Substitutions in a nanobody against a bacterial YdhG-like domain-containing protein

Target sequence: MEERKQIFYQIKSLMKKYEPSLVARSDFDSRYELWSEKEIEIDGRKRKEFYFAGLIIQSNYVGFYFMPIYTDASLKDIFESELLSTLKGKSCFHIKKLDKKLLTQIKKSLEIGFKLYKKRGWV

Starting nanobody, numbered sequentially: QVQLVETGGGLVQPGGSLRLSCTASGFTFRDSTMNWVRQAPGKGLEWLSGIMFAGMETYYADSVKGRFTISRDNAKNTLYLQMNSLQPDDTAVYFCAKDRESDFEGGRNFDFDIWGQGTQVTVSS

All structures and binding effects described here are computed predictions, not measurements.

1. Ala54His/Met56Ile changes the binder's CDR2, where Ala54 touches target Tyr51 and Met56 lies against target Phe50 and Tyr70. Predicted affinity increases greatly, and this mutant becomes the parent. His54 reaches target Trp35 and Met67 as well as Tyr51, while Ile56 keeps the old contacts and adds Tyr51 and Met67. Together they probably fill this largely aromatic patch more completely.

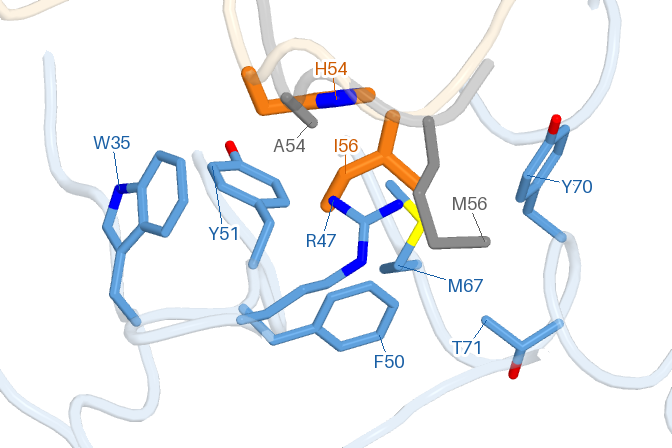
Ala54His/Met56Ile is shown with old side chains in gray, new ones in orange, and target residues, including Trp35, Tyr51 and Tyr70, in blue. In every panel, a dashed line is a polar contact in that particular model; only those that persist from model to model count as bonds in the text.

2. Ile56Met/Asp99Asn reverts the isoleucine lying on target Phe50, Tyr51, Met67 and Tyr70, and neutralizes a CDR3 aspartate with no stable target contact. The mutant scores about level with the parent, which is kept. Met56 loses target Tyr70, and Asn99 finds no partner. This suggests that His54 supplies much of the earlier gain, although the second substitution clouds the comparison.

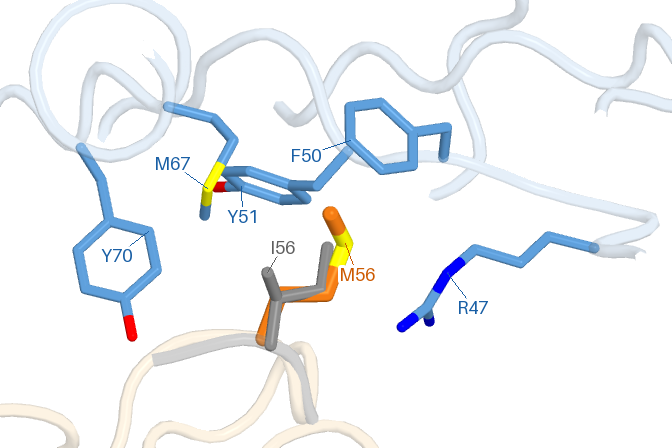
Ile56Met is shown beside target Phe50, Tyr51, Met67 and Tyr70.

3. Arg30His/Phe53Pro/Glu57Gln/Ser102Arg spans all three CDRs. Phe53 rests on target Tyr51, Ile56 and Tyr65, and Glu57 engages target Tyr70, Lys90 and Ser91; Arg30 and Ser102 only graze the target. The result is a large predicted loss, with no reliable model of the complex. Proline removes an aromatic ring and constrains the backbone, making it one plausible cause.

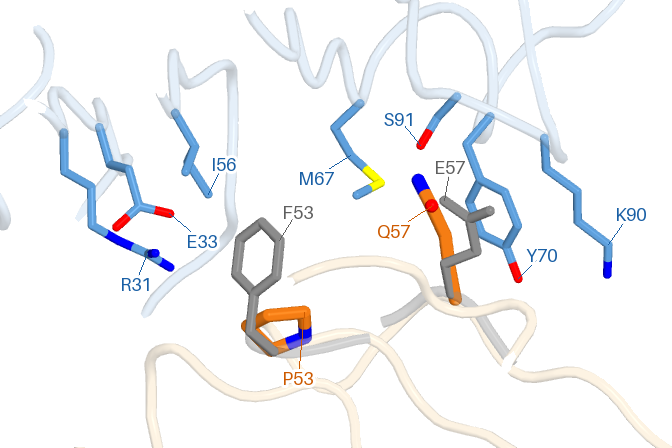
Glu57Gln and Phe53Pro are overlaid on the parent's pose, near target Ile56, Tyr70, Lys90 and Ser91.

4. Asp31Leu/Phe104Met replaces a CDR1 aspartate that forms a salt bridge with target Arg31 but sits close to target Glu33. Phe104, in CDR3, has no lasting target contact. The modelled interface improves, giving a new parent. Leu31 packs against target Arg31 and makes a backbone hydrogen bond to it, while binder Ser102 gains one to target Tyr65. Relief of repulsion from Glu33 may outweigh the lost salt bridge, though neither substitution is tested alone.

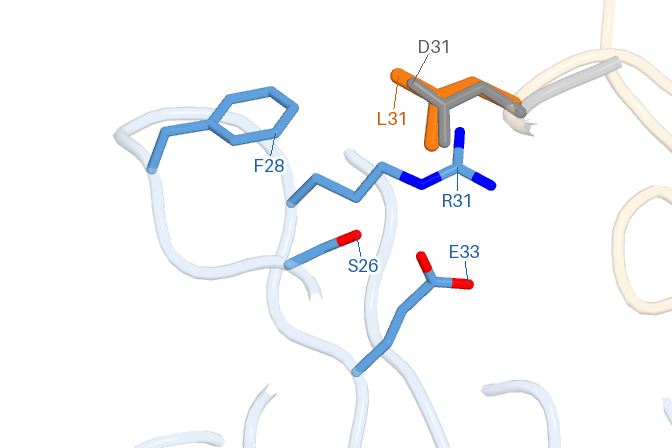
Asp31Leu is shown with target Ser26, Phe28, Arg31 and Glu33.

5. Phe53Ile/Tyr59Ile exchanges two CDR2 rings: Phe53, on target Tyr51, Ile56 and Tyr65, and Tyr59, which lies along target Lys90 and hydrogen-bonds to its backbone. This mutant is expected to be a much weaker binder and cannot be placed confidently. Isoleucine is hydrophobic too, but presumably substitutes poorly for a broad ring or a hydrogen-bonding hydroxyl.

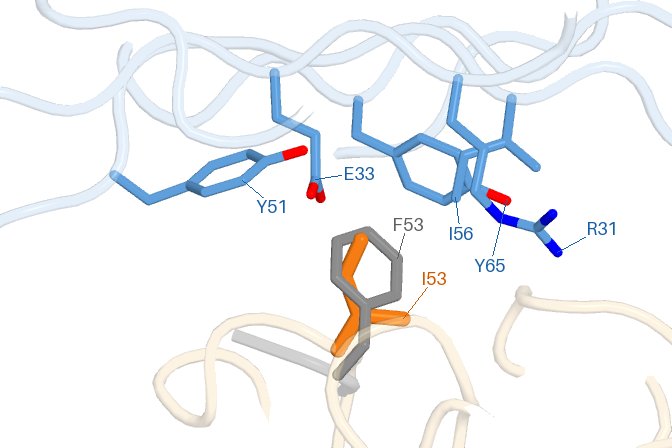
Phe53Ile is shown among target Tyr51, Ile56 and Tyr65.

6. Arg30Glu/Glu57Lys reverses two charges. Arg30 brushes target Arg25 and Ser26, while Glu57 touches target Tyr70 and Lys90 and hydrogen-bonds to Ser91. Predicted affinity decreases sharply, and the binding geometry is uncertain. Either reversal could introduce repulsion: Glu30 is acidic like target Glu33, and, more plausibly, Lys57 would sit directly beside target Lys90.

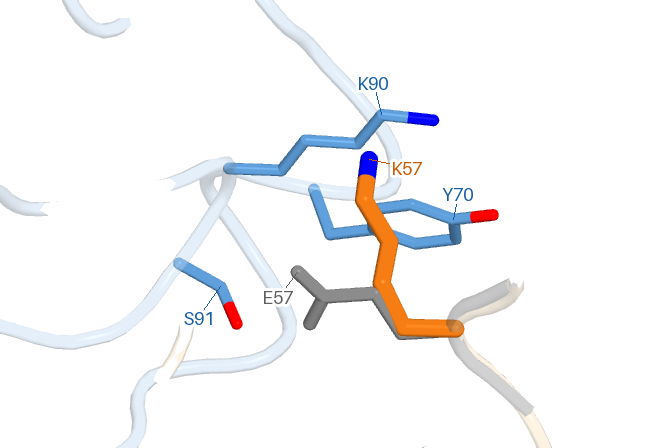
Glu57Lys is overlaid on the parent's pose beside target Tyr70, Lys90 and Ser91.

7. Leu31Gln/His54Val alters the leucine on target Arg31 and the histidine on target Trp35, Tyr51 and Met67. The mutant scores far below the parent and yields no trustworthy pose. Valine may be too short to span the histidine's site, and the more polar Gln31 may also contribute.

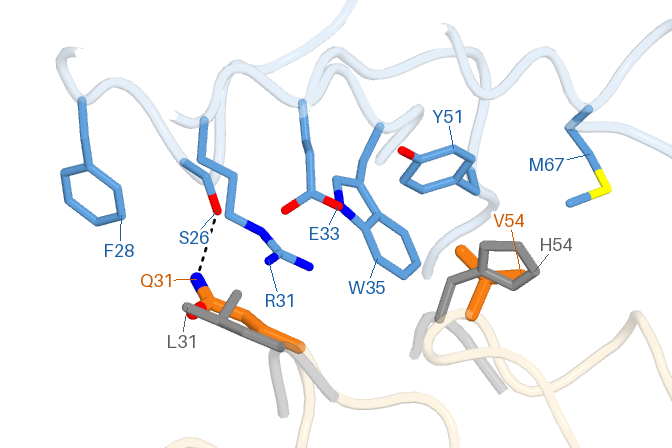
Leu31Gln/His54Val is shown with target Arg31, Trp35, Tyr51 and Met67.

8. Arg30Glu/Leu31Asp/Glu57Phe/Glu101Asp changes the peripheral Arg30, Leu31 on target Arg31, Glu57 on target Lys90 and Ser91, and Glu101, which hydrogen-bonds to target Gln58 and Ser59. A large predicted loss follows, with no dependable structure to inspect. Phenylalanine cannot supply Glu57's side-chain hydrogen bond, and Asp31 may restore repulsion from target Glu33, but the effects cannot be separated.

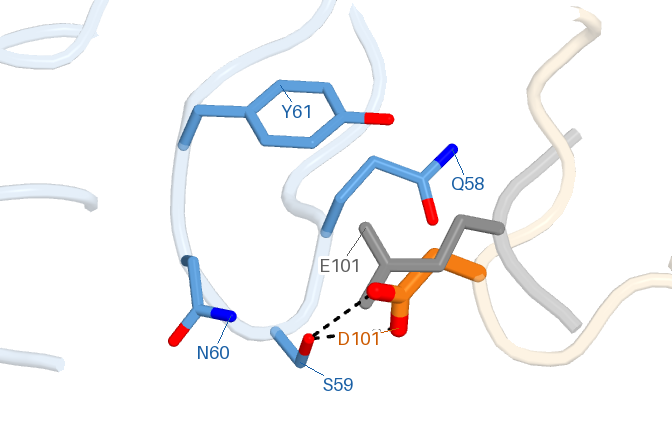
Glu101Asp is shown beside target Gln58, Ser59, Asn60 and Tyr61.

9. Asp99Ser/Ser102Ala/Gly107Ala/Arg108Lys lies wholly in CDR3. Of the old residues, only Ser102 contacts the target consistently, through a backbone hydrogen bond to Tyr65. There is a predicted gain, and all four substitutions carry forward. Ala102 packs against target Ile56 and makes a backbone hydrogen bond to Gln58, while binder Asp103 and Glu105 gain packing on target Tyr65 and His94, respectively. A small nonpolar group may seat the loop better, and the other substitutions could influence its shape.

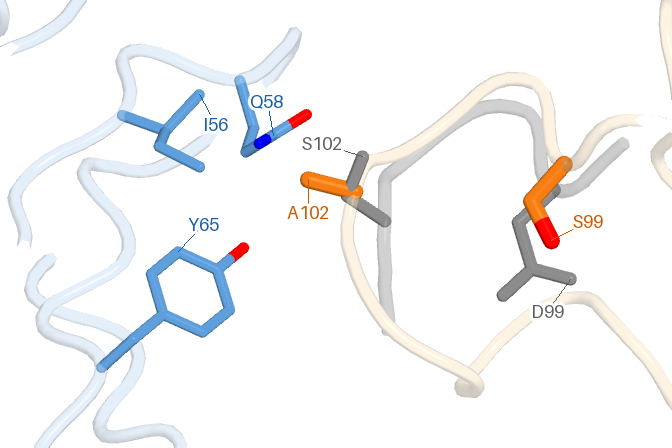
Ser102Ala and Asp99Ser are shown with target Ile56, Gln58 and Tyr65.

10. Met52Trp/Glu57Leu returns to CDR2, where Met52 touches target Tyr65 and Glu57 meets target Tyr70, Lys90 and Ser91. The modelled interface deteriorates severely. Trp52 still touches Tyr65, but Leu57 retains only Tyr70, and binder Thr58 and Tyr59 both lose their hydrogen bonds to target Lys90. Either the added bulk or the missing carboxylate could dislodge this stretch.

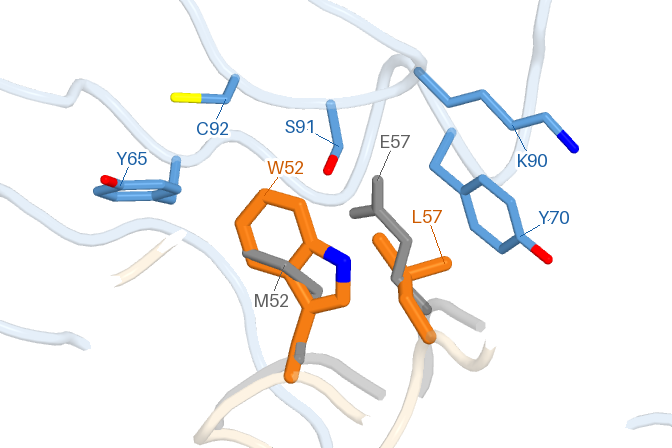
Met52Trp/Glu57Leu is shown near target Tyr65, Tyr70, Lys90 and Ser91.

11. Leu31Phe/Phe53His/Glu101Leu/Asp103Glu affects Leu31 on target Phe28 and Arg31, Phe53 on its hydrophobic patch, Glu101 on target Gln58 and Ser59, and Asp103, which hydrogen-bonds to target Tyr61 and His94. Predicted affinity decreases steeply. Phe31 keeps both neighbors, and Glu103 adds a hydrogen bond to target Tyr65. However, His53 trades its packing for a hydrogen bond to target Glu33, and Leu101 disengages. The new polar contacts apparently cannot repay these losses.

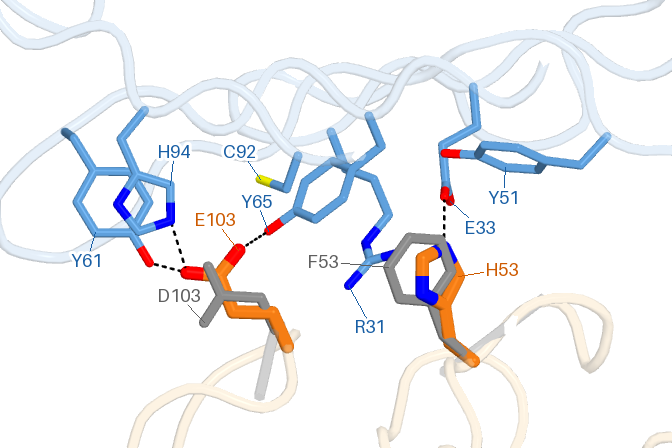
Asp103Glu and Phe53His are shown with target Glu33, Tyr51, Tyr61, Tyr65 and His94.

12. Arg30His/Glu101Arg replaces the arginine skimming target Arg25 and Ser26 and the glutamate on target Gln58 and Ser59. The mutant scores above the parent and succeeds it. Arg101 hydrogen-bonds to target Ser59 and Asn60 and lies against Tyr61, whereas His30 makes no persistent contact. Arginine's reach and multiple donors probably suit this polar loop, though removing a positive charge near target Arg25 may also help.

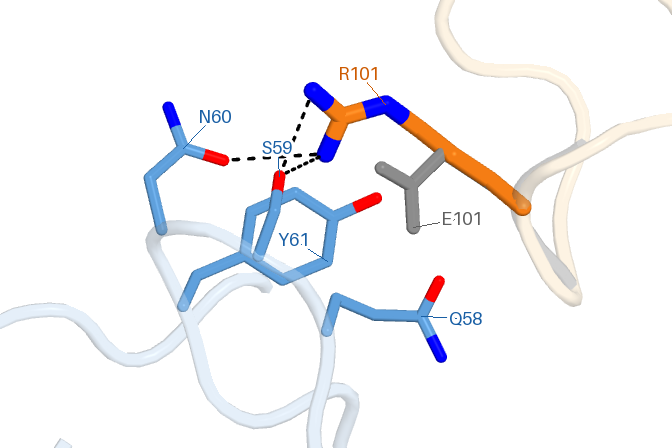
Glu101Arg is shown beside target Gln58, Ser59, Asn60 and Tyr61.

13. Leu31Arg/Ile56Phe/Thr58Glu/Met104Pro changes Leu31 on target Arg31, Ile56 on target Phe50, Met67 and Tyr70, Thr58 with its backbone hydrogen bond to target Lys90, and the unengaged Met104. The predicted loss is large. Glu58 keeps its backbone bond, but the new arginine sits close to target Arg31, and Phe56 abandons target Tyr70 while reaching Trp35, Arg47 and Tyr51. Charge repulsion and displaced packing are both plausible causes.

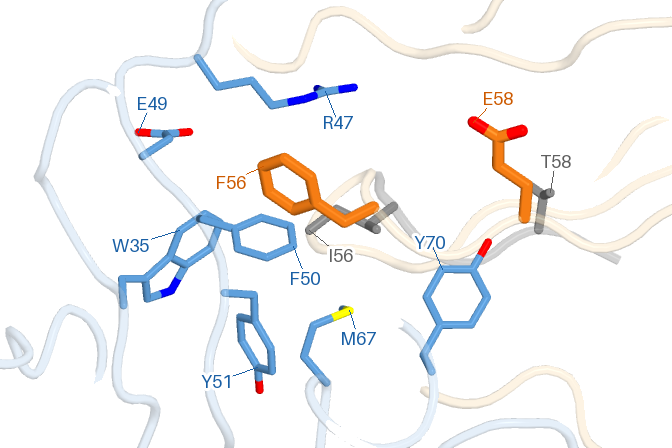
Ile56Phe and Thr58Glu are shown with target Trp35, Arg47, Phe50 and Tyr70.

14. Phe53Asn/His54Val/Thr58Leu/Arg101Ser replaces both rings touching target Tyr51, the threonine bonded to target Lys90, and the arginine on target Ser59, Asn60 and Tyr61. A far weaker binder is expected, and no convincing pose emerges. Shrinking binder residues 53, 54 and 101 together probably removes too much contact surface.

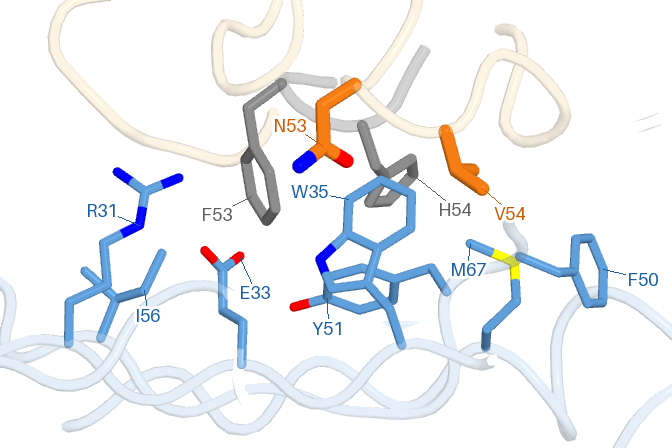
His54Val and Phe53Asn are shown among target Trp35, Tyr51, Ile56 and Met67.

15. Leu31Asp/His54Ala/Ile56Phe/Arg101Glu restores three starting residues and enlarges a fourth. In the parent, Leu31 touches target Arg31, His54 and Ile56 share target Met67, and Arg101 bonds to target Ser59 and Asn60. The mutant scores far below the parent. Asp31 regains its salt bridge but again approaches target Glu33. Ala54 loses target Trp35 and Met67, Phe56 loses target Phe50, and Glu101 loses target Asn60 and Tyr61. Several earlier gains appear to be undone together.

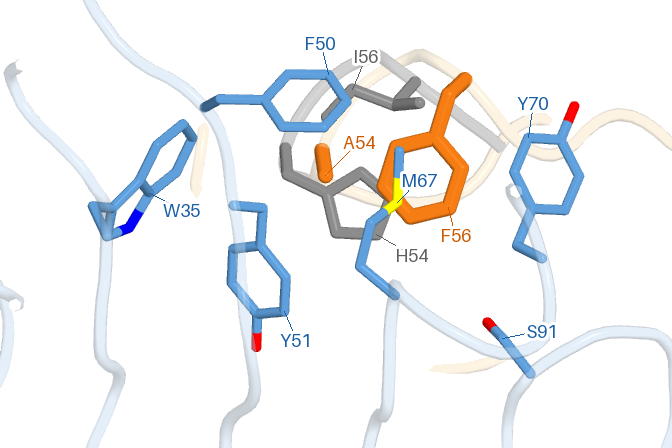
Ile56Phe and His54Ala are shown with target Trp35, Phe50, Tyr51, Met67 and Tyr70.

Mutant 12 is the best design and scores far above the start. It carries Arg30His/Asp31Leu/Ala54His/Met56Ile/Asp99Ser/Glu101Arg/Ser102Ala/Phe104Met/Gly107Ala/Arg108Lys.

Final sequence: QVQLVETGGGLVQPGGSLRLSCTASGFTFHLSTMNWVRQAPGKGLEWLSGIMFHGIETYYADSVKGRFTISRDNAKNTLYLQMNSLQPDDTAVYFCAKSRRADMEGAKNFDFDIWGQGTQVTVSS

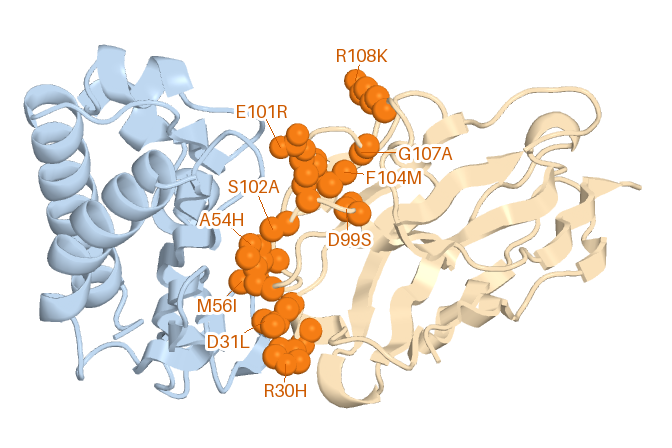
The final complex shows the target in pale blue, the binder in pale orange, and side chains that differ from the start as orange spheres.

Because substitutions always come in groups, preferences at single positions remain inferences. The predictions favor a CDR2 that covers the target's aromatic surface with Met52, rings at Phe53 and His54, and isoleucine or methionine at 56. Next to these, binder Glu57, the Thr58 backbone and Tyr59 supply hydrogen bonds to target Lys90 and Ser91. In CDR1, uncharged Leu31 is favored near target Arg31 and Glu33. In CDR3, the favored combination is a long hydrogen-bond donor at Arg101, a small nonpolar Ala102, and an acceptor at Asp103 for target Tyr61, Tyr65 and His94. Large predicted losses accompany every replacement of binder Phe53, His54 or Glu57, as well as phenylalanine at 56 or a return to charge at 31, so these are the changes to avoid.